Side-chain variants of a nanobody against a bacterial ribosome-associated protein

The starting design is a 125-residue nanobody (VHH) that finds no reliable pose on its target, a ribosome-associated protein from the Terrabacteria group. Every structure and binding effect described here is computed, not measured.

Target sequence: MHDVVVTGPLPLGAFLKLTGVAATGGQAKVIVQSGAVSVNGATETRRGRTLGIGDVVRVGTREYRVWSSPD

Starting nanobody: EVQLVESGGGLVQPGGSLTLSCAASGFAFSKSPMAWYRQAPGKKRELVAGIFNPDLIRYMDSVKGRFTISRDNAKNSVYLQMNSLRAEDTAVYYCATPGDRFVVVIGYEASYDLWGQGTLVTVSS

Predicted structure:
Amino acid sequence: MHDVVVTGPLPLGAFLKLTGVAATGGQAKVIVQSGAVSVNGATETRRGRTLGIGDVVRVGTREYRVWSSPD
Amino acid sequence: EVQLVESGGGLVQPGGSLTLSCAASGFAFSKSPMAWYRQAPGKKRELVAGIFNPDLIRYMDSVKGRFTISRDNAKNSVYLQMNSLRAEDTAVYYCATPGDRFVVVIGYEASYDLWGQGTLVTVSS
């Protein structure tokens, strides 16, 4: 389990790019649309899914818990 | 300009205690994770403890139960209370932060862009 702190609303596609799972937006699109990503245990195919506090993102063997800064 | 200034290192006997402090400035301290890393001679730098808020605190296994990380957002300071010190705790201890990074993976050294100068802790008889 990796803990990830974000400073504001973050779409799933951007999350994958900024954590280094995807090198580009196009790669993030392919990863998400192929069904390789789950959020809170459910497959998520929308790159625009906004991640919130407590969301758990899983890609392959990697698992990320999202934390957000106050305000 | 970002500054991280560690203090509190020194020589201590096995079983002893020491408190490290890190004074921070130049970034949004209360919104940023803070960490202590250490590097012993001939070894890779390793995470000792990380803190974001009271619910997100992480320790390396060998220090759990002996070390406590805390922060005081009003004083822009992070602390490491080290108890039951052992010879293998001898290292230079660094305060580190990602600063104002938008996305931070806790424990990934590459997420921590900003580092203090380090403070030496020597545990010896």

Residues are numbered sequentially along each chain, without an antibody numbering scheme. Each variant is built on, and compared with, the best design up to that point, called the baseline. All swaps are in the binder.

1. It seems that F102S+V104W+V105Y+I106N, in CDR3, is unfavorable to predicted binding. Neither the baseline nor the variant docks convincingly, so contacts cannot explain the result. The swaps turn two small, branched side chains into bulky aromatics and two hydrophobic ones into polar ones, and their effects cannot be separated. The starting design remains the baseline.

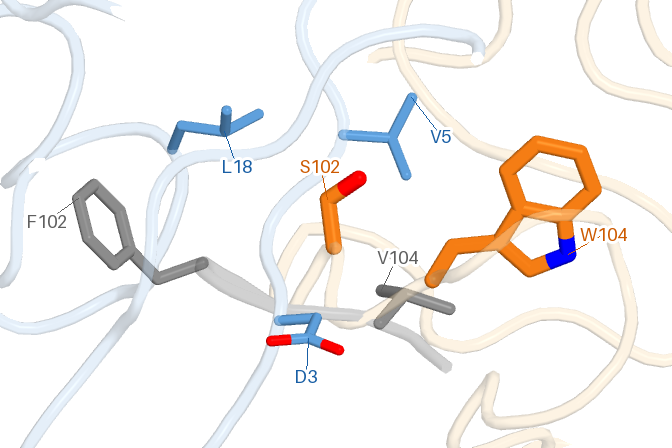
F102S and V104W near target D3, V5 and L18, with the old binder laid onto the new pose (old side chains gray, new ones orange, target residues blue). Here and below, any dashes link polar atoms that lie close in one sampled model; only those that persist from model to model count as bonds in the text.

2. For binding to the target, N53F in CDR2 is predicted to be detrimental. An aromatic ring replaces a small amide, but the pose is uncertain with either residue, leaving no contact to account for the decline. N53 stays.

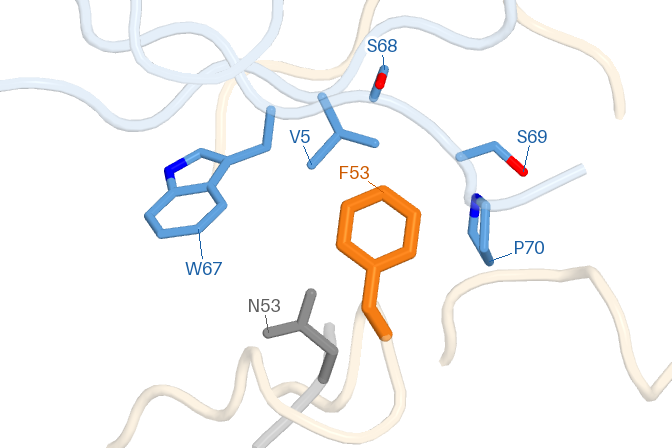
N53F with target V5, W67, S68, S69 and P70.

3. If F102E is introduced into CDR3, binding is expected to improve. The nanobody now takes a defined pose, in which the backbone of E102 hydrogen-bonds to the backbone of T7 in a target loop. That bond does not use the carboxylate, so the gain may owe more to removing an awkward ring than to adding a charge. This variant becomes the baseline.

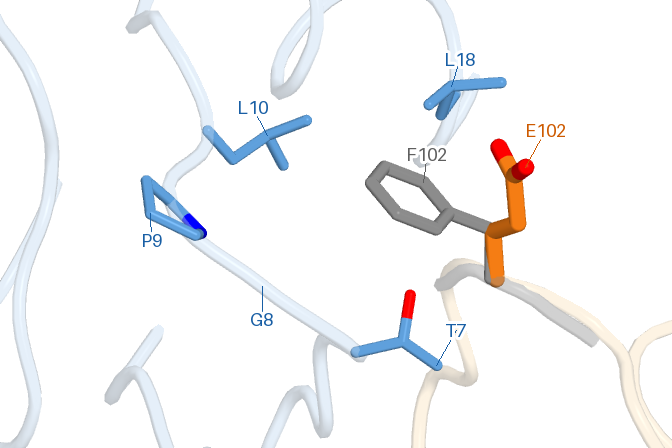
F102E beside target T7, G8, P9, L10 and L18.

4. Placed in the baseline, the CDR3 swap G107D appears favorable to modelled binding. Glycine has no lasting contact with the target, whereas D107 hydrogen-bonds to H2 on a target strand. Binder V105 also comes to rest against that histidine. A carboxylate is a good partner for an imidazole ring and plausibly secures this end of the loop. The swap is carried forward.

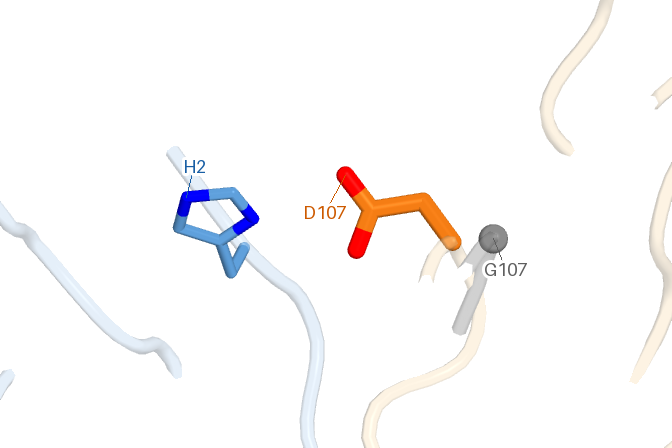
G107D beside target H2.

5. For predicted binding, F52Y+L56M+R58Y+V103L is strongly detrimental. In the baseline's CDR2, F52 lies against target V5, S68 and S69, L56 lies against target D3 and W67, and R58 forms a salt bridge with target D3. In CDR3, V103 meets the hydrophobic target residues V6, L10 and L18. The variant has no dependable pose. Losing the salt bridge is a plausible cause, although any of the four swaps could contribute, and none is kept.

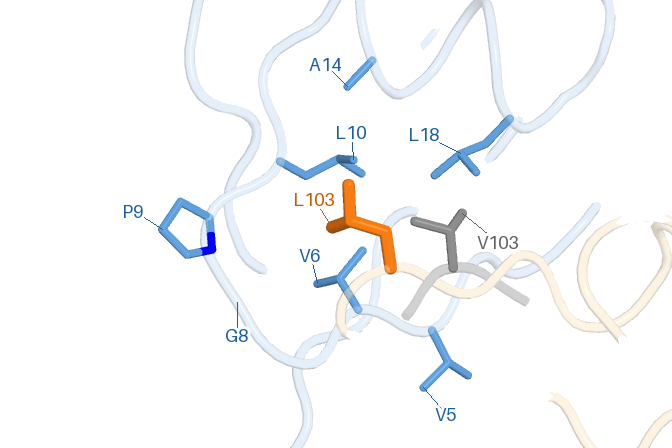
V103L among target V5, V6, L10, A14 and L18.

6. If D55E is introduced into CDR2, the computed verdict is essentially no change. Aspartate and glutamate both lean on target W67, which suggests that this contact tolerates an extra methylene without profiting from it. The baseline keeps D55.

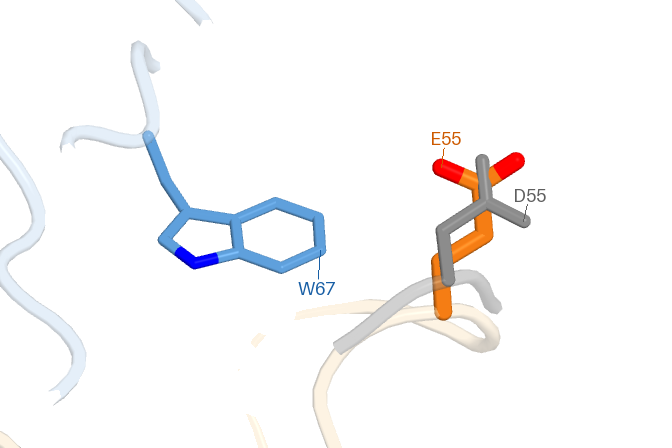
D55E beside target W67.

7. It seems that A28T+D55E+E102K+Y108D is favorable to predicted binding. Position 28 in CDR1 has no steady contact either way, E55 still meets target W67, and K102 keeps the backbone bond to target T7 despite the charge reversal. D108 gives up the tyrosine's packing against target H2 and its hydrogen bond to target Y64, and binder V105 also leaves that histidine. Meanwhile, binder K31 gains a hydrogen bond to the backbone of target D71. This mixture does not clearly explain the improvement or single out a swap. All four enter the baseline.

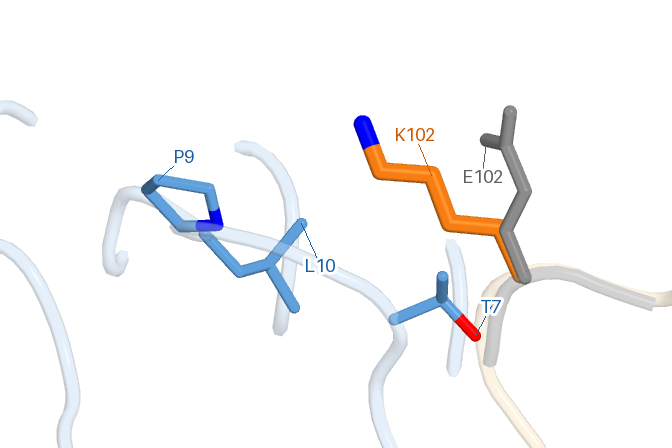
E102K with target T7, P9 and L10.

8. For binding to the target, S32K+F52L+K102I+V105I is computed to be beneficial. I102 retains the backbone bond to target T7 and adds packing against the target's helical L18. I105 reaches target V4 as well as T19, which valine already touches. L52 keeps only target V5 of the phenylalanine's partners, and position 32 stays out of steady contact. Binder K31 loses its hydrogen bonds to target S69 and D71, and binder P33 leaves target V5. The added hydrophobic packing in CDR3 may outweigh these losses, though this variant isolates no swap. All four are carried forward.

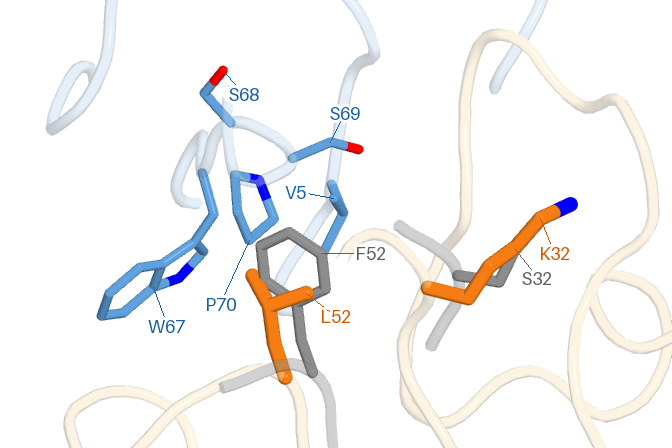
F52L and S32K with target V5, W67, S68, S69 and P70.

9. If D107L is introduced, the prediction is a large impairment. Aspartate both hydrogen-bonds to and lies against target H2, and leucine does neither. Nearby, binder I105 loses target V4 and binder I106 loses target V5, while binder K31 regains a backbone hydrogen bond to target S69. The polar contact therefore seems to help hold the adjoining stretch of CDR3 in place. D107 stays.

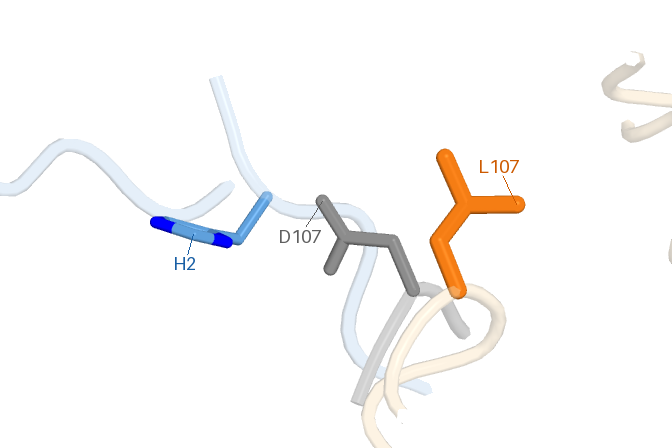
D107L beside target H2.

10. Placed in the baseline, L52F+N53T+P54A+I102P appears unfavorable to modelled binding. F52 recovers contact with target S68 and S69, and positions 53 and 54 make no lasting contact before or after. P102 keeps both the packing against target L18 and the backbone bond to target T7, presumably through its carbonyl, since proline has no amide hydrogen. The contacts do not explain the decline, though removing one proline and adding another could alter the loops' preferred shapes. The baseline is unchanged.

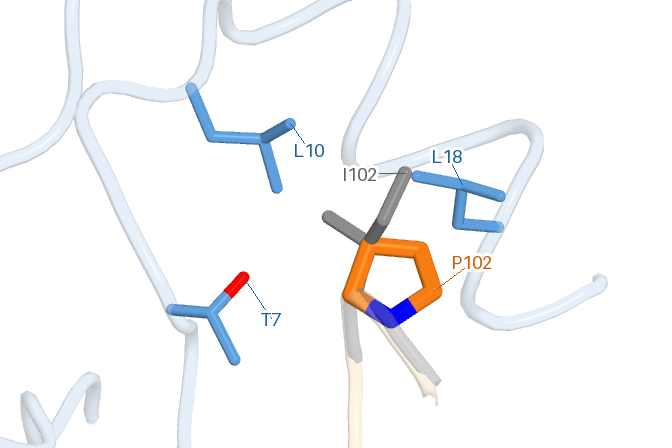
I102P with target T7, L10 and L18.

11. For predicted binding, R58G is highly detrimental. Arginine forms a salt bridge with target D3 while lying near the like-charged target R65, and glycine makes no stable contact. The salt bridge is apparently worth much more than any relief from repulsion, although glycine's flexibility may add to the cost. R58 is retained.

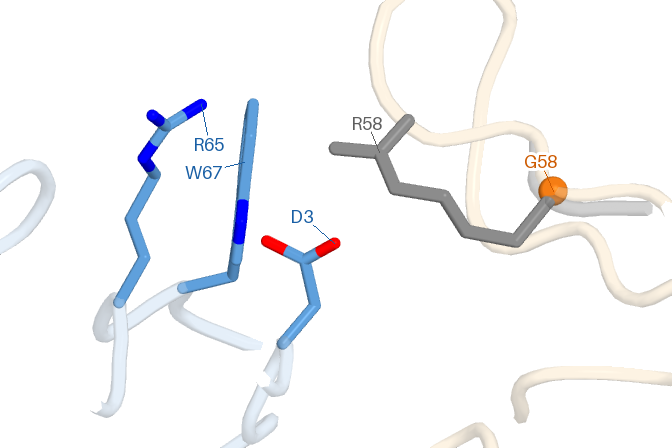
R58G with target D3, R65 and W67.

12. If E55N is introduced, binding is expected to weaken. Glutamate rests against target W67, whereas asparagine only grazes it. Binder R58 also moves away from target R65, without rescuing the result. Because aspartate, similar in size to asparagine, matches glutamate in variant 6, the negative charge may matter more here than length. E55 stays.

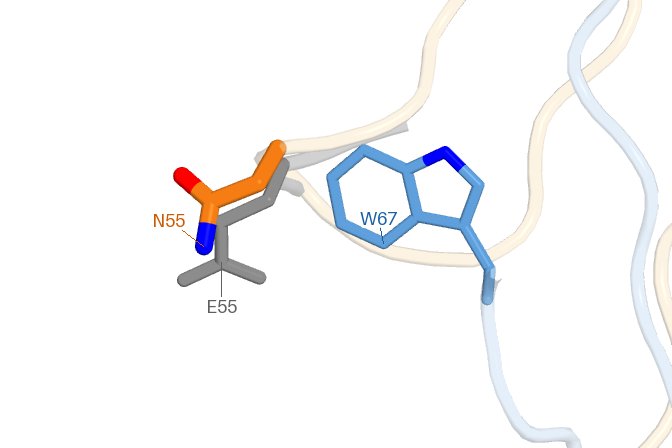
E55N beside target W67.

13. It seems that S30D+K31M+R58L+D107I is very unfavorable to computed binding. In the baseline, S30 brushes target P70 and K31 lies against target D71, while R58 and D107 pair with target D3 and H2, respectively. The variant cannot be placed reliably. Replacing either R58 or D107 alone is already very costly, so their joint loss is a likely explanation, and the share of the CDR1 swaps is unknown. The baseline stands.

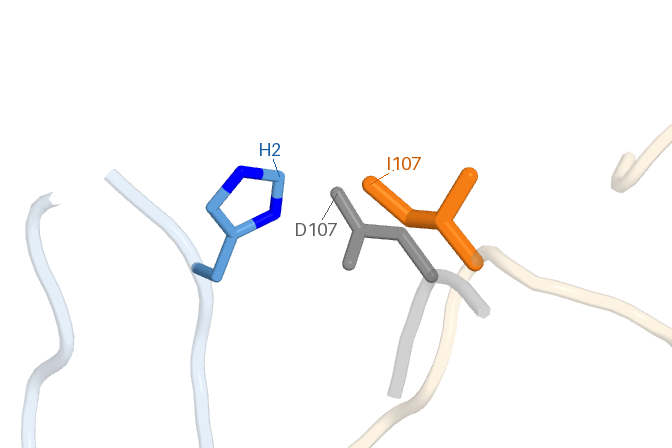
D107I beside target H2, with the variant laid onto the earlier design's pose.

14. For binding to the target, K31D+L56I+R58D+I102S is predicted to be severely detrimental. D58 puts a negative charge near target D3, replacing the salt bridge with a probable repulsion. D31 leaves target D71 and only skims S69, I56 keeps target W67 but loses D3, and S102 keeps the backbone bond to target T7 but loses L18. Binder E55 also slips off target W67. The reversal at 58 is a likely contributor among these many losses. No swap is kept.

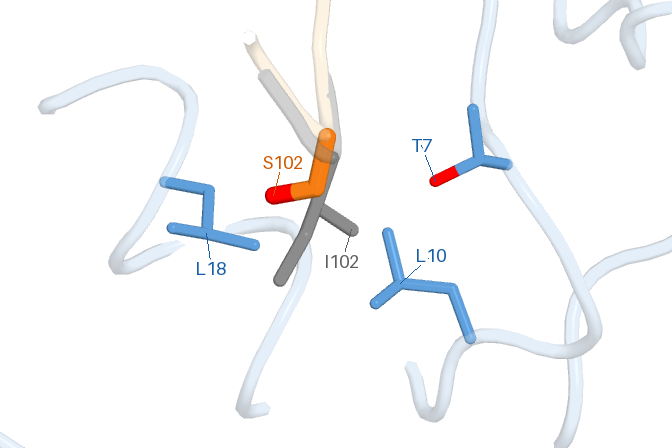
I102S with target T7, L10 and L18.

15. If E55L+R58N+V104H+I105Q is introduced, the computed verdict is a large impairment. In the baseline, V104 pairs backbone to backbone with target V5, I105 touches target V4 and T19, and E55 and R58 engage target W67 and D3. No trustworthy pose remains in the variant. It removes the salt-bridging arginine and makes a hydrophobic part of CDR3 more polar, either of which could unseat the binder. The baseline is retained.

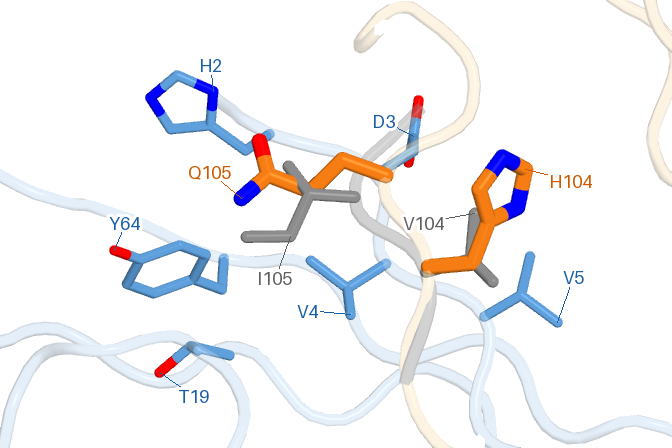
I105Q and V104H with target H2, D3, V4, V5, T19 and Y64.

16. Placed in the baseline, I105L appears strongly unfavorable to predicted binding. Leucine keeps target V4 but loses T19. Binder I106 stops packing against target D3 and V5, and binder D107 loses its hydrogen bond to target H2, although binder K31 gains a backbone hydrogen bond to target S69. Leucine and isoleucine are isomers, so shape is the likely issue: branching at the β-carbon favors an extended backbone and may keep the neighbors aligned. I105 stays.

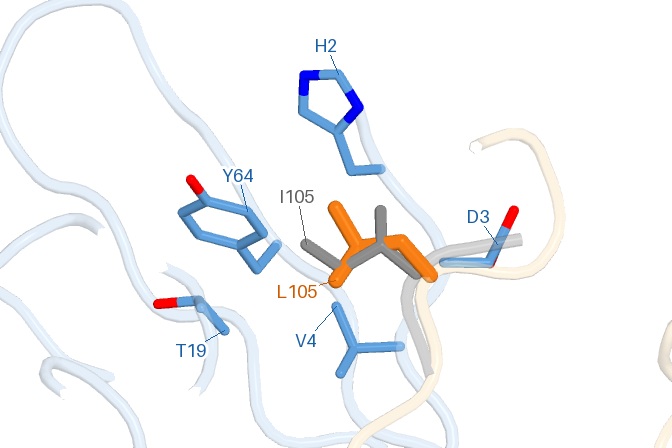
I105L with target H2, D3, V4, T19 and Y64.

17. For modelled binding, N53D+E55S+I102Q+I106G is highly detrimental. Position 53 still has no steady contact, and Q102 preserves the contacts with target T7 and L18. S55, however, scarcely reaches target W67, and G106 keeps its backbone bond to target D3 while losing the packing against D3 and V5. The lost packing and a more flexible CDR3 may be responsible, but the swaps are not separated. None is carried forward.

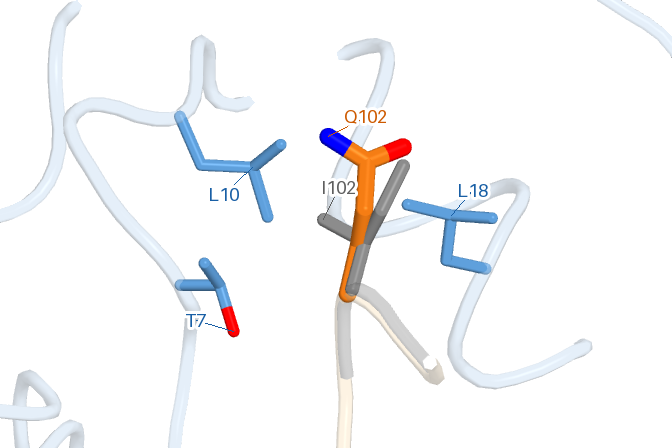
I102Q with target T7, L10 and L18.

18. If I105V is introduced, binding is predicted to suffer. Valine still touches target V4 and T19, and binder R58 adds packing against target D3, so the contacts alone do not explain the decline. Valine keeps the β-branch but is one carbon smaller and may fill the site less completely. That would fit a milder penalty than leucine's. The baseline keeps I105.

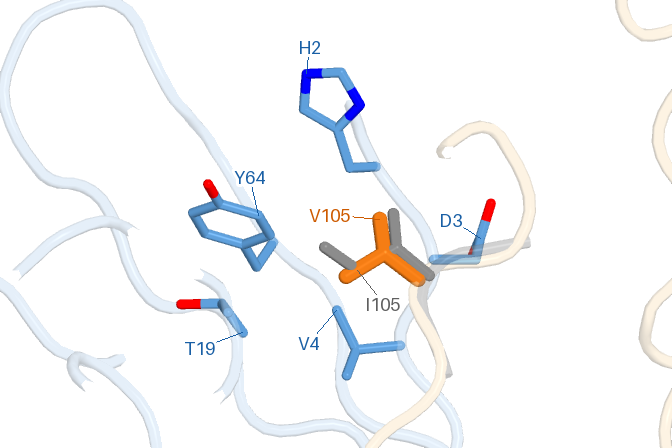
I105V with target H2, D3, V4, T19 and Y64.

The best design overall is variant 8, which differs from the start by A28T+S32K+F52L+D55E+F102I+V105I+G107D+Y108D. Its predicted binding is far better than that of the starting design, and its interface is modelled with confidence.

Final nanobody: EVQLVESGGGLVQPGGSLTLSCAASGFTFSKKPMAWYRQAPGKKRELVAGILNPELIRYMDSVKGRFTISRDNAKNSVYLQMNSLRAEDTAVYYCATPGDRIVVIIDDEASYDLWGQGTLVTVSS

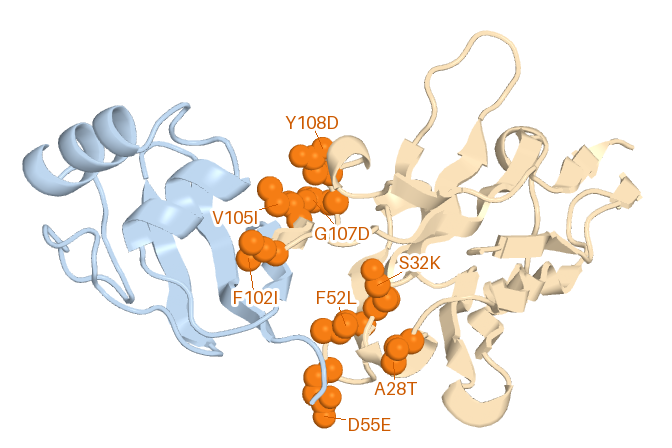
The whole final complex, with the target pale blue, the binder pale orange and the side chains that differ from the start as orange spheres.

The predictions favor a binder whose CDR3 runs alongside the target's N-terminal strand and the loop after it, with binder positions 102, 104 and 106 making backbone hydrogen bonds to target T7, V5 and D3. In the best design, β-branched hydrophobic residues fill this stretch: I102 and V103 meet target L18, I105 meets target V4 and T19, and I106 covers target D3 and V5. Isoleucine is preferred at 105, above valine and far above leucine. Position 102 keeps its backbone bond with many side chains, though phenylalanine is disfavored there.

The predictions also depend heavily on two polar anchors, an aspartate at 107 for target H2 and an arginine at 58 for target D3. Around them, an acidic residue of either length is favored at 55, against target W67. Binder L52, L56 and K31 complete the contact surface, although none is tested alone. The changes to avoid are removing either anchor, altering the shape of I105 and replacing the acid at 55 with an amide. On the weaker evidence of combined swaps, the predictions also disfavor a negative charge facing target D3, and aromatic, polar or glycine residues at binder positions 104 to 106.